Researcher: The starting design is a nanobody against a RelE/ParE family toxin from a type II toxin-antitoxin system of Enterobacteriaceae.

Target: MRIIKLMPKANEDLEGIWYYSYHHFGEPQADRYVEHLSDVLQILSNNNIGTPRSELGEGIFVLPFERHVIYFLQSPGEIIVIRILNQNQDATRHLHWS

Nanobody: EVQLVESGGGLVQPGRSLTLSCAASGFSIGLNISGWYRQAPGKQRELVAAINIRGTNYADSVKGRFTISRDNAKNSIYLQMNSLRPEDTALYYCALSLIVLPSSPGVEFDYWGQGTQVTVSS

Predicted structure:
């Protein structure tokens, strides 16, 4: 089992996702979406899954999740979630760190 | 700018109850581990309770007496402290971690509040 960290920018992404759901569908639906994301992260912590996307940056992996894509770095003991973007967003435009 | 503002501390008699509140801004409590720590004079800071969306964890010394909870819409965490004892006297800190999983003892916390004093005097 690997430690999962959600970096500040990914935390901001999730906040936007939660409030969008909360505003459009209400609090129970927003919470269920975040609970489902937590379940997916639990699976990721225990399994070596996800697809490498080195063209987006060295060491970047992706894992689709409903209408979003989880962008993360990984090492033997740790997973660092750097962004959680809508699958319709251009990842190149939104990964601005290097 | 991440800010954590604790409130609800005070002077109480043994056996009474208090509720601590922590309002977070600049950081969502959604998936990340949140917690309460305390530090008594001359002692090391110790974890009291931690919470994320998957569950809670408590120090043995407070199990059954304290309850941690949270409200995502208010981006706030709470500590209900029942059956207070003089040994619960401490400065209580709200804390947030970049860590989402696992929610275990020894989790590193990255953001800290200023603390709220709880004094239990017989």
């Amino acid at each position: 089992m690997r430690i999962i960290k959600l970096m500040p920018k990914a935390n901001e992404d999730l906040e936007g996702i939660w409030y969008y759901s909360y505003h459009h569908f209400g609090e129970p639906q927003a919470d269920r979406y975040v609970e489902h994301l937590s379940d997916v992260l639990q699976i990721l912590s225990n399994n070596n899954i996800g697809t490498p996307r080195s063209e987006l940056g060295e060491g970047i992996f992706v894992l689709p999740f409903e209408r979003h894509v989880i962008y993360f770095l990984q090492s033997p003991g740790e997973i660092i979630v750097i962004r959680i973007l809508n699958q319709n967003q251009d990842a190149t435009r939104h990964l601005h760190w290097s | 700018e991440v800010q954590l503002v604790e409130s609800g501390g005070g002077l109480v008699q043994p056996g009474r109850s208090l509720t601590l509140s922590c309002a977070a801004s600049g950081f969502s409590i959604g998936l990340n581990i949140s917690g309460w720590y305390r530090q008594a004079p001359g002692k090391q800071r110790e974890l009291v309770a931690a919470i994320n969306i998957r569950g809670t964890n408590y120090a043995d010394s407070v199990k059954g007496r304290f309850t941690i909870s949270r409200d995502n819409a208010k981006n706030s965490i709470y500590l209900q402290m029942n059956s207070l004892r003089p040994e619960d006297t401490a400065l209580y800190y709200c804390a947030l971690s970049l860590i989402v999983l696992p929610s275990s003892p020894g989790v590193e916390f990255d953001y800290w509040g200023q603390g709220t004093q709880v004094t239990v005097s017989s």

How does it sit?

Modeller: Structures and binding effects alike are computed, with no experimental test. Numbering is sequential along each chain, not an antibody scheme. In the binder's CDR3, L98 makes a backbone hydrogen bond with target L6, and V100 and L101 do so with target I4. CDR1's L31 nestles among target L6, L14, V34, L37 and S38, while CDR2's R54 forms a salt bridge with target D39. Each trial edits the template, the best design so far.

Researcher: What does L31N/P102Y do?

Modeller: It is predicted to impair binding severely. No reliable pose emerges. Asparagine plausibly suits L31's greasy surroundings poorly, though the proline resting on target I3 changes too.

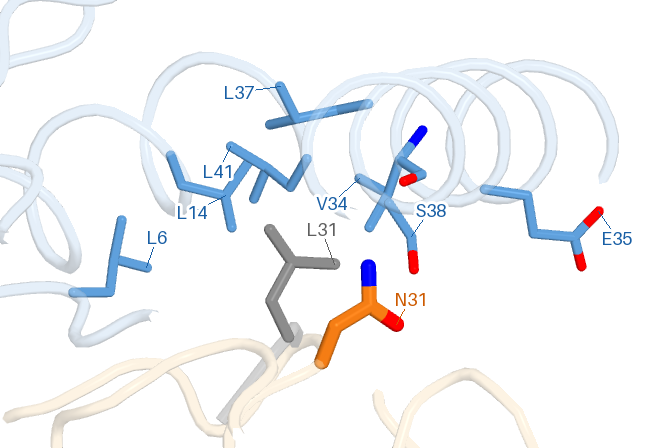
L31N overlaid on the template's pose near target L6, L14 and V34, with the old side chain gray, the new orange and target residues blue. In every panel, a dashed line is a polar contact in that particular model; only those that persist from model to model count as bonds in the text.

Researcher: And S28T/N32H/I99L?

Modeller: The modelled interface deteriorates sharply. In the template, S28 and N32 hydrogen-bond to target N11, and I99 lies against target I3 and K5. The variant's placement is uncertain, so contacts cannot identify a culprit.

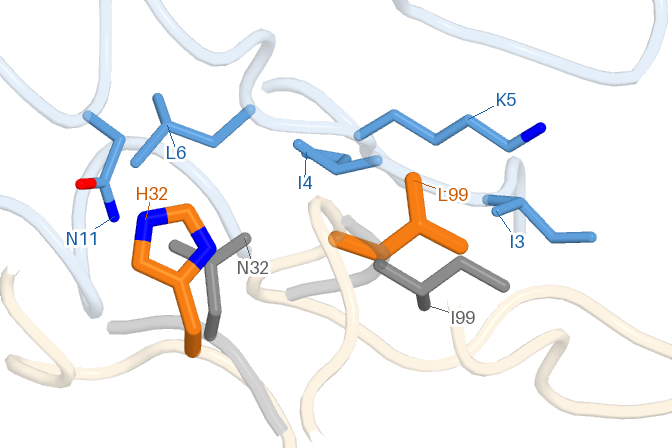
N32H/I99L overlaid on the template's pose near target I3, K5 and N11.

Researcher: What about I53R/L98M/L101H?

Modeller: This is expected to be a much weaker binder. It has no dependable pose. Binder I53 touches target V34 and E35, and L101 touches target I4, L41 and Q42, so polar replacements may spoil hydrophobic packing.

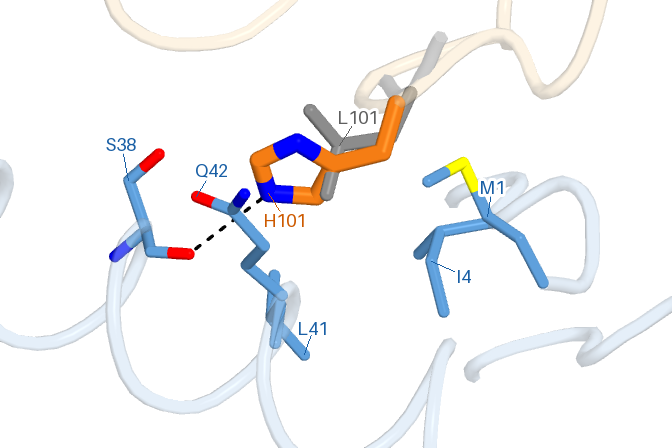
L101H beside target I4, L41 and Q42.

Researcher: How does V100W/P102A fare?

Modeller: It is expected to hurt greatly. Binder V100 fits against target I4 and L6, where tryptophan may be too bulky, but the new contacts are unresolved.

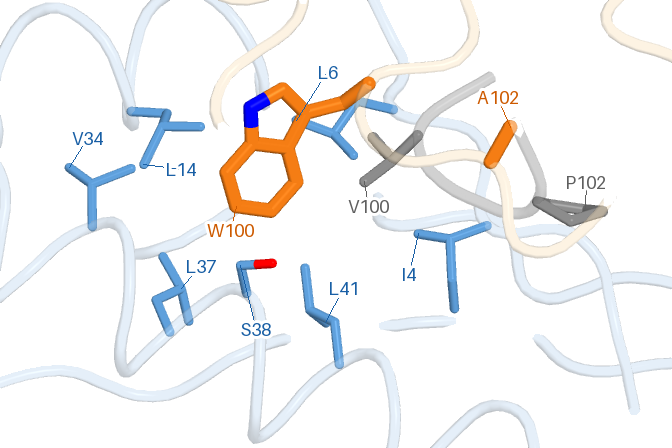
V100W/P102A with target I4, L6 and L41.

Researcher: And F27E/S28K/R54N?

Modeller: Predicted binding is badly impaired, and the pose is unclear. Neutral asparagine cannot reproduce R54's salt bridge, and the other edits put charges where the binder meets target N11 and E15. Either could matter.

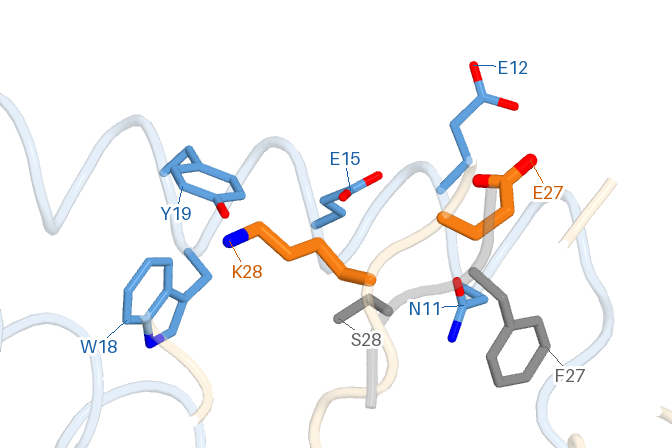
F27E/S28K overlaid on the template's pose near target N11 and E15.

Researcher: What happens with R54K/V100I?

Modeller: The modelled interface deteriorates greatly. Lysine keeps the salt bridge to target D39 but loses arginine's hydrogen bonds to S38 and Q42. Binder I100 retains its backbone bond, yet both it and N32 lose contact with target L6. Preserving charge and hydrophobicity seems insufficient.

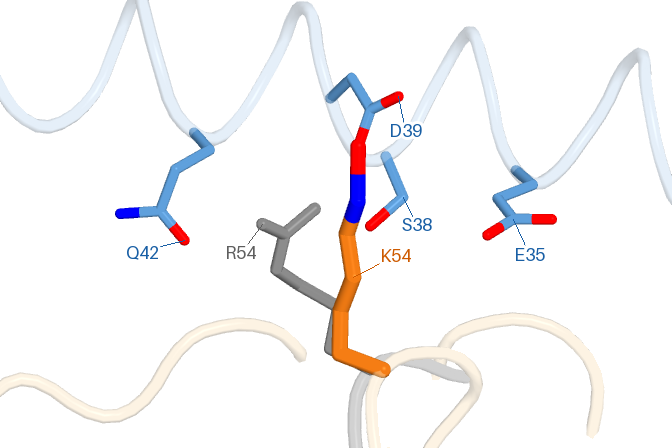
R54K beside target S38, D39 and Q42.

Researcher: And L98R/L101N?

Modeller: A far weaker binder is expected, with no trustworthy placement. Binder L98 leans on target M7 and P8, and L101 on target I4 and L41. Making both polar may cost that packing.

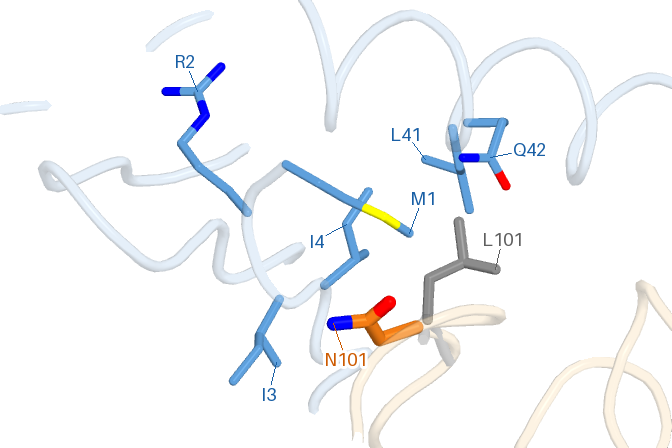
L101N overlaid on the template's pose near target I4, L41 and Q42.

Researcher: What about V100Y/P102L?

Modeller: It is predicted to impair binding heavily. The pose is unsettled, but an aromatic ring may again crowd valine's place against target I4 and L6.

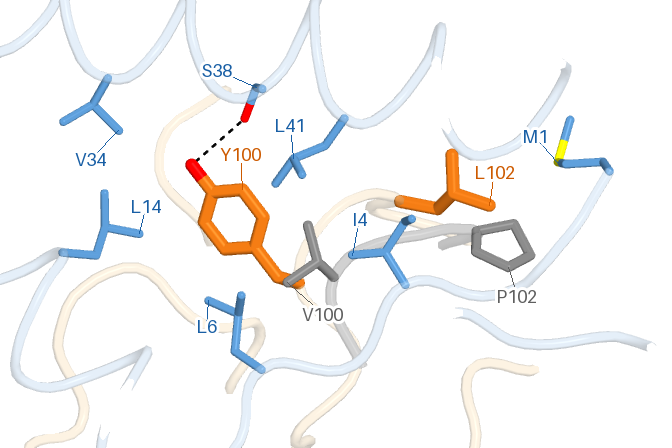
V100Y/P102L with target M1, I4 and L6.

Researcher: And V100L/P102Y?

Modeller: This too is expected to hurt badly. Without a reliable pose, I can only infer that valine's shape, proline's rigidity beside target I3, or both support the backbone pairing.

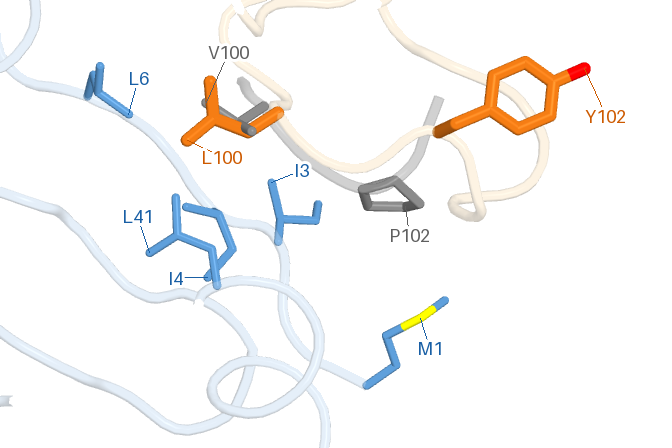
V100L/P102Y with target I3, I4 and L6.

Researcher: What does L98Y/I99T do?

Modeller: The modelled interface improves. Binder Y98 keeps the backbone bond to target L6 and the contact with P8, exchanging M7 for K5. Binder T99 only brushes the strand that isoleucine rested on. The broad ring may suit this surface, though neither edit is isolated. Both enter the template.

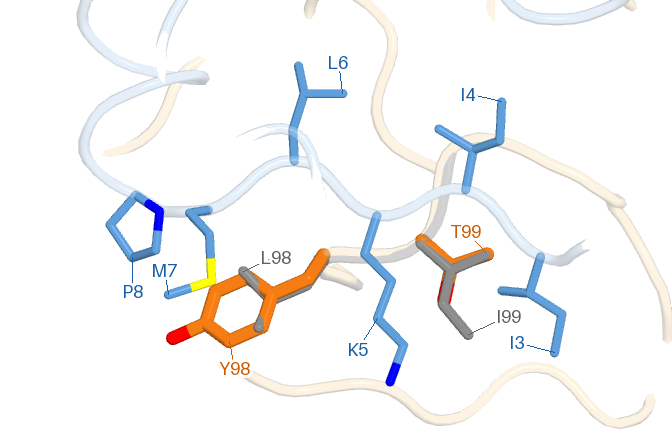
L98Y/I99T along target I3, K5, L6 and P8.

Researcher: And I53M/L101F/P102Y?

Modeller: It is expected to be a much weaker binder. Longer or bulkier side chains replace those touching target V34, L41 and I3. Crowding is plausible, although the pose is too uncertain to show it.

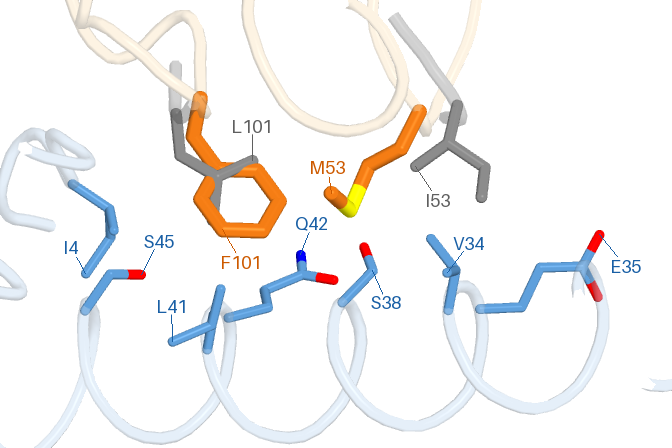
I53M/L101F near target I4, V34 and L41.

Researcher: How about L31I/I33P/Y98D?

Modeller: Predicted binding is severely impaired, and placement is unreliable. Isoleucine reshapes the side chain facing target L14 and V34, and aspartate removes the ring against target K5 and P8. Binder I33 has no lasting contact, but proline could distort its backbone.

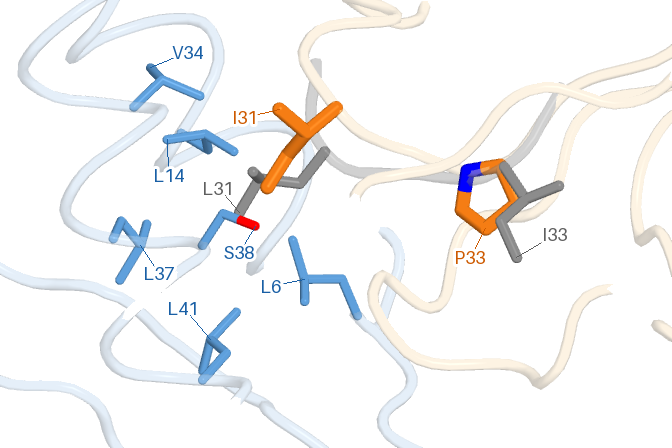
L31I/I33P overlaid on the template's pose near target L14, V34 and L37.

Researcher: And I53V/L101I?

Modeller: It is expected to hurt greatly. Yet both residues keep their target partners, and binder R54 gains packing against target S38. The contacts do not explain this result.

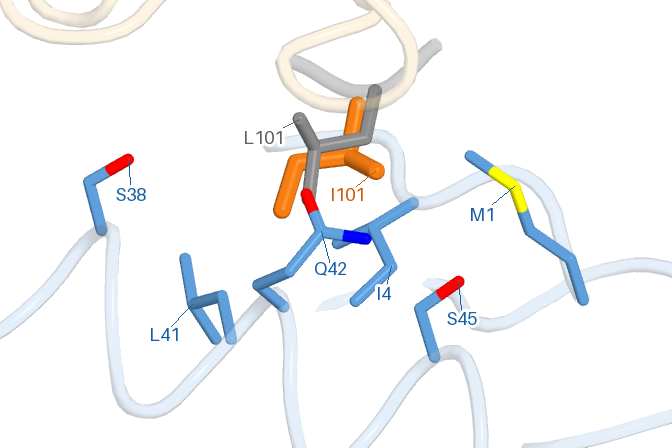
L101I beside target I4, L41 and Q42.

Researcher: What about L101I/P102A?

Modeller: A weaker binder is expected. Its I101 preserves leucine's contacts, while A102 leaves target I3 and merely grazes M1. That loss may contribute, despite a new hydrogen bond from binder N72 to target D31.

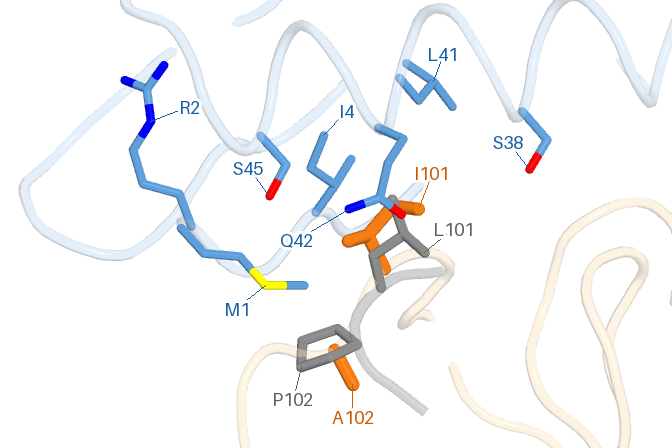
L101I/P102A with target M1, I4 and Q42.

Researcher: And N32G/L101T?

Modeller: It is predicted to improve binding. Glycine gives up target L6 and N11, and threonine loses the backbone bond to target I4 along with close packing. Binder F27 and Y98 also shed contacts. However, binder S28 now meets target L14, L31 regains target L6, and N72 hydrogen-bonds to target D31. Resettling of the binder may outweigh the losses. Both edits carry forward.

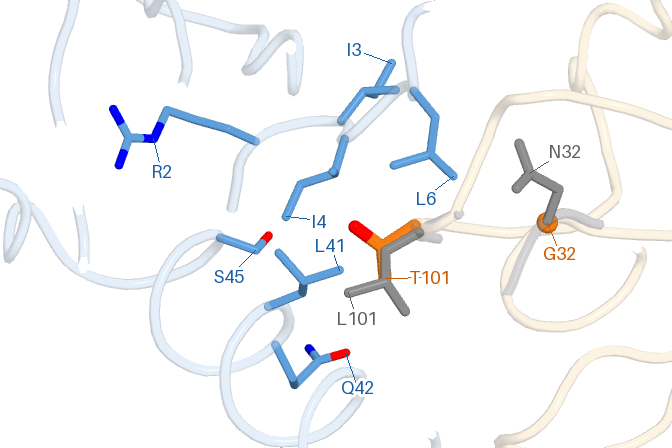
N32G/L101T near target I4, L6 and Q42.

Researcher: How does F27Y/S28G fare?

Modeller: The modelled interface deteriorates sharply. Tyrosine hydrogen-bonds to target L6's backbone and touches P8 and N11, but glycine abandons target L14 and E15. Binder L31 and Y98 lose packing against target L6, and N72 loses its hydrogen bond. These losses apparently dominate.

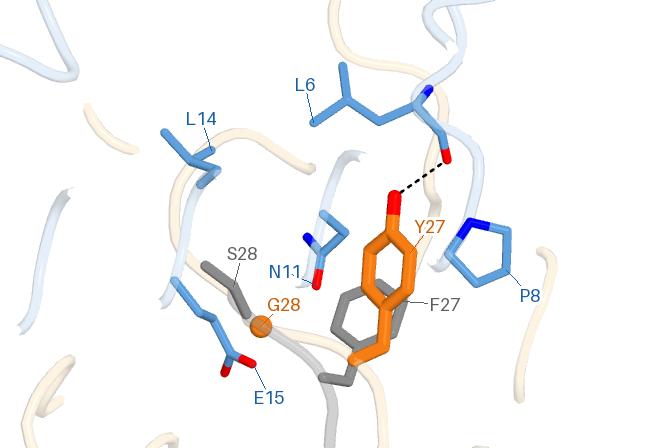
F27Y/S28G with target L6, N11 and E15.

Researcher: And V100F/P102W?

Modeller: It is expected to hurt severely, leaving no credible pose. Template P102 now only skims target M1, whereas V100 still fits against target I4 and L6. Excess bulk is again a possible cause.

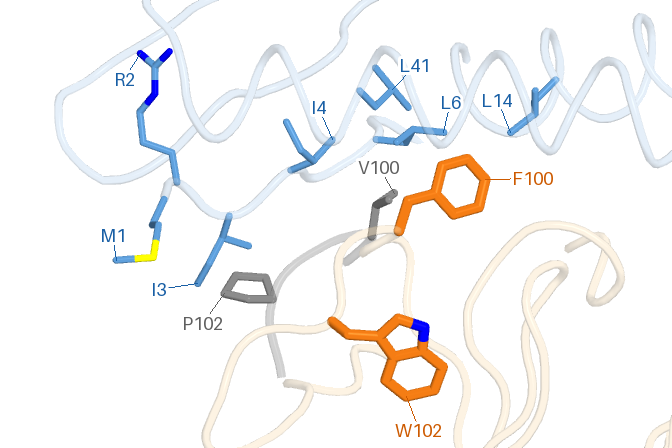
V100F/P102W near target M1, I4 and L6.

Researcher: What does G30L/G55R/T101I do?

Modeller: It is expected to help. Binder L30 lies against target L14 and W18, adding hydrophobic surface that glycine lacks. Binder I101 restores the backbone bond to target I4 and packing against I4 and Q42, while binder R55 finds no stable partner. The gains seem to offset binder S28 and L31 slipping off target L14 and L6, respectively. All three edits are kept.

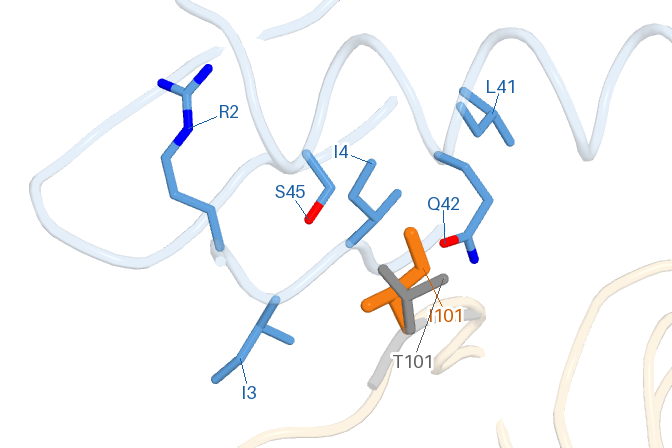
T101I beside target I4 and Q42.

Researcher: Which design is best overall?

Modeller: The one carrying G30L/N32G/G55R/L98Y/I99T/L101I. Its interface is confidently modelled, and it is expected to be a much stronger binder than the start.

Sequence: EVQLVESGGGLVQPGRSLTLSCAASGFSILLGISGWYRQAPGKQRELVAAINIRRTNYADSVKGRFTISRDNAKNSIYLQMNSLRPEDTALYYCALSYTVIPSSPGVEFDYWGQGTQVTVSS

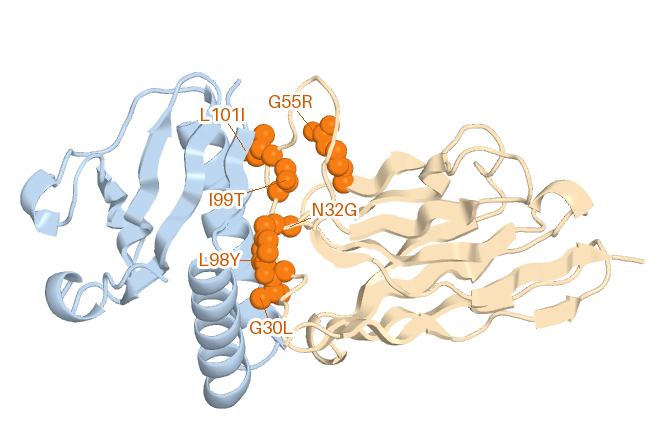
The final complex, target pale blue and binder pale orange, with side chains changed from the start as orange spheres.

Researcher: What does this target want from a binder?

Modeller: The predictions favor backbone pairing with target I4 and L6, carried by the binder's aromatic Y98, compact V100 and aliphatic I101. Position 101 depends on context, since isoleucine appears in both gains and losses, and threonine in a gain. Against the target's helices, they favor hydrophobic L30, L31 and I53 on the binder, with arginine at 54 for both charge and hydrogen bonding. The binder's small, polar S28 and N72 add bonds to target N11 and D31.

They disfavor enlarging V100, replacing L31, S28, I53, R54 or P102, and putting a charge at 98. Because the edits all come in groups, each single-position preference remains an inference.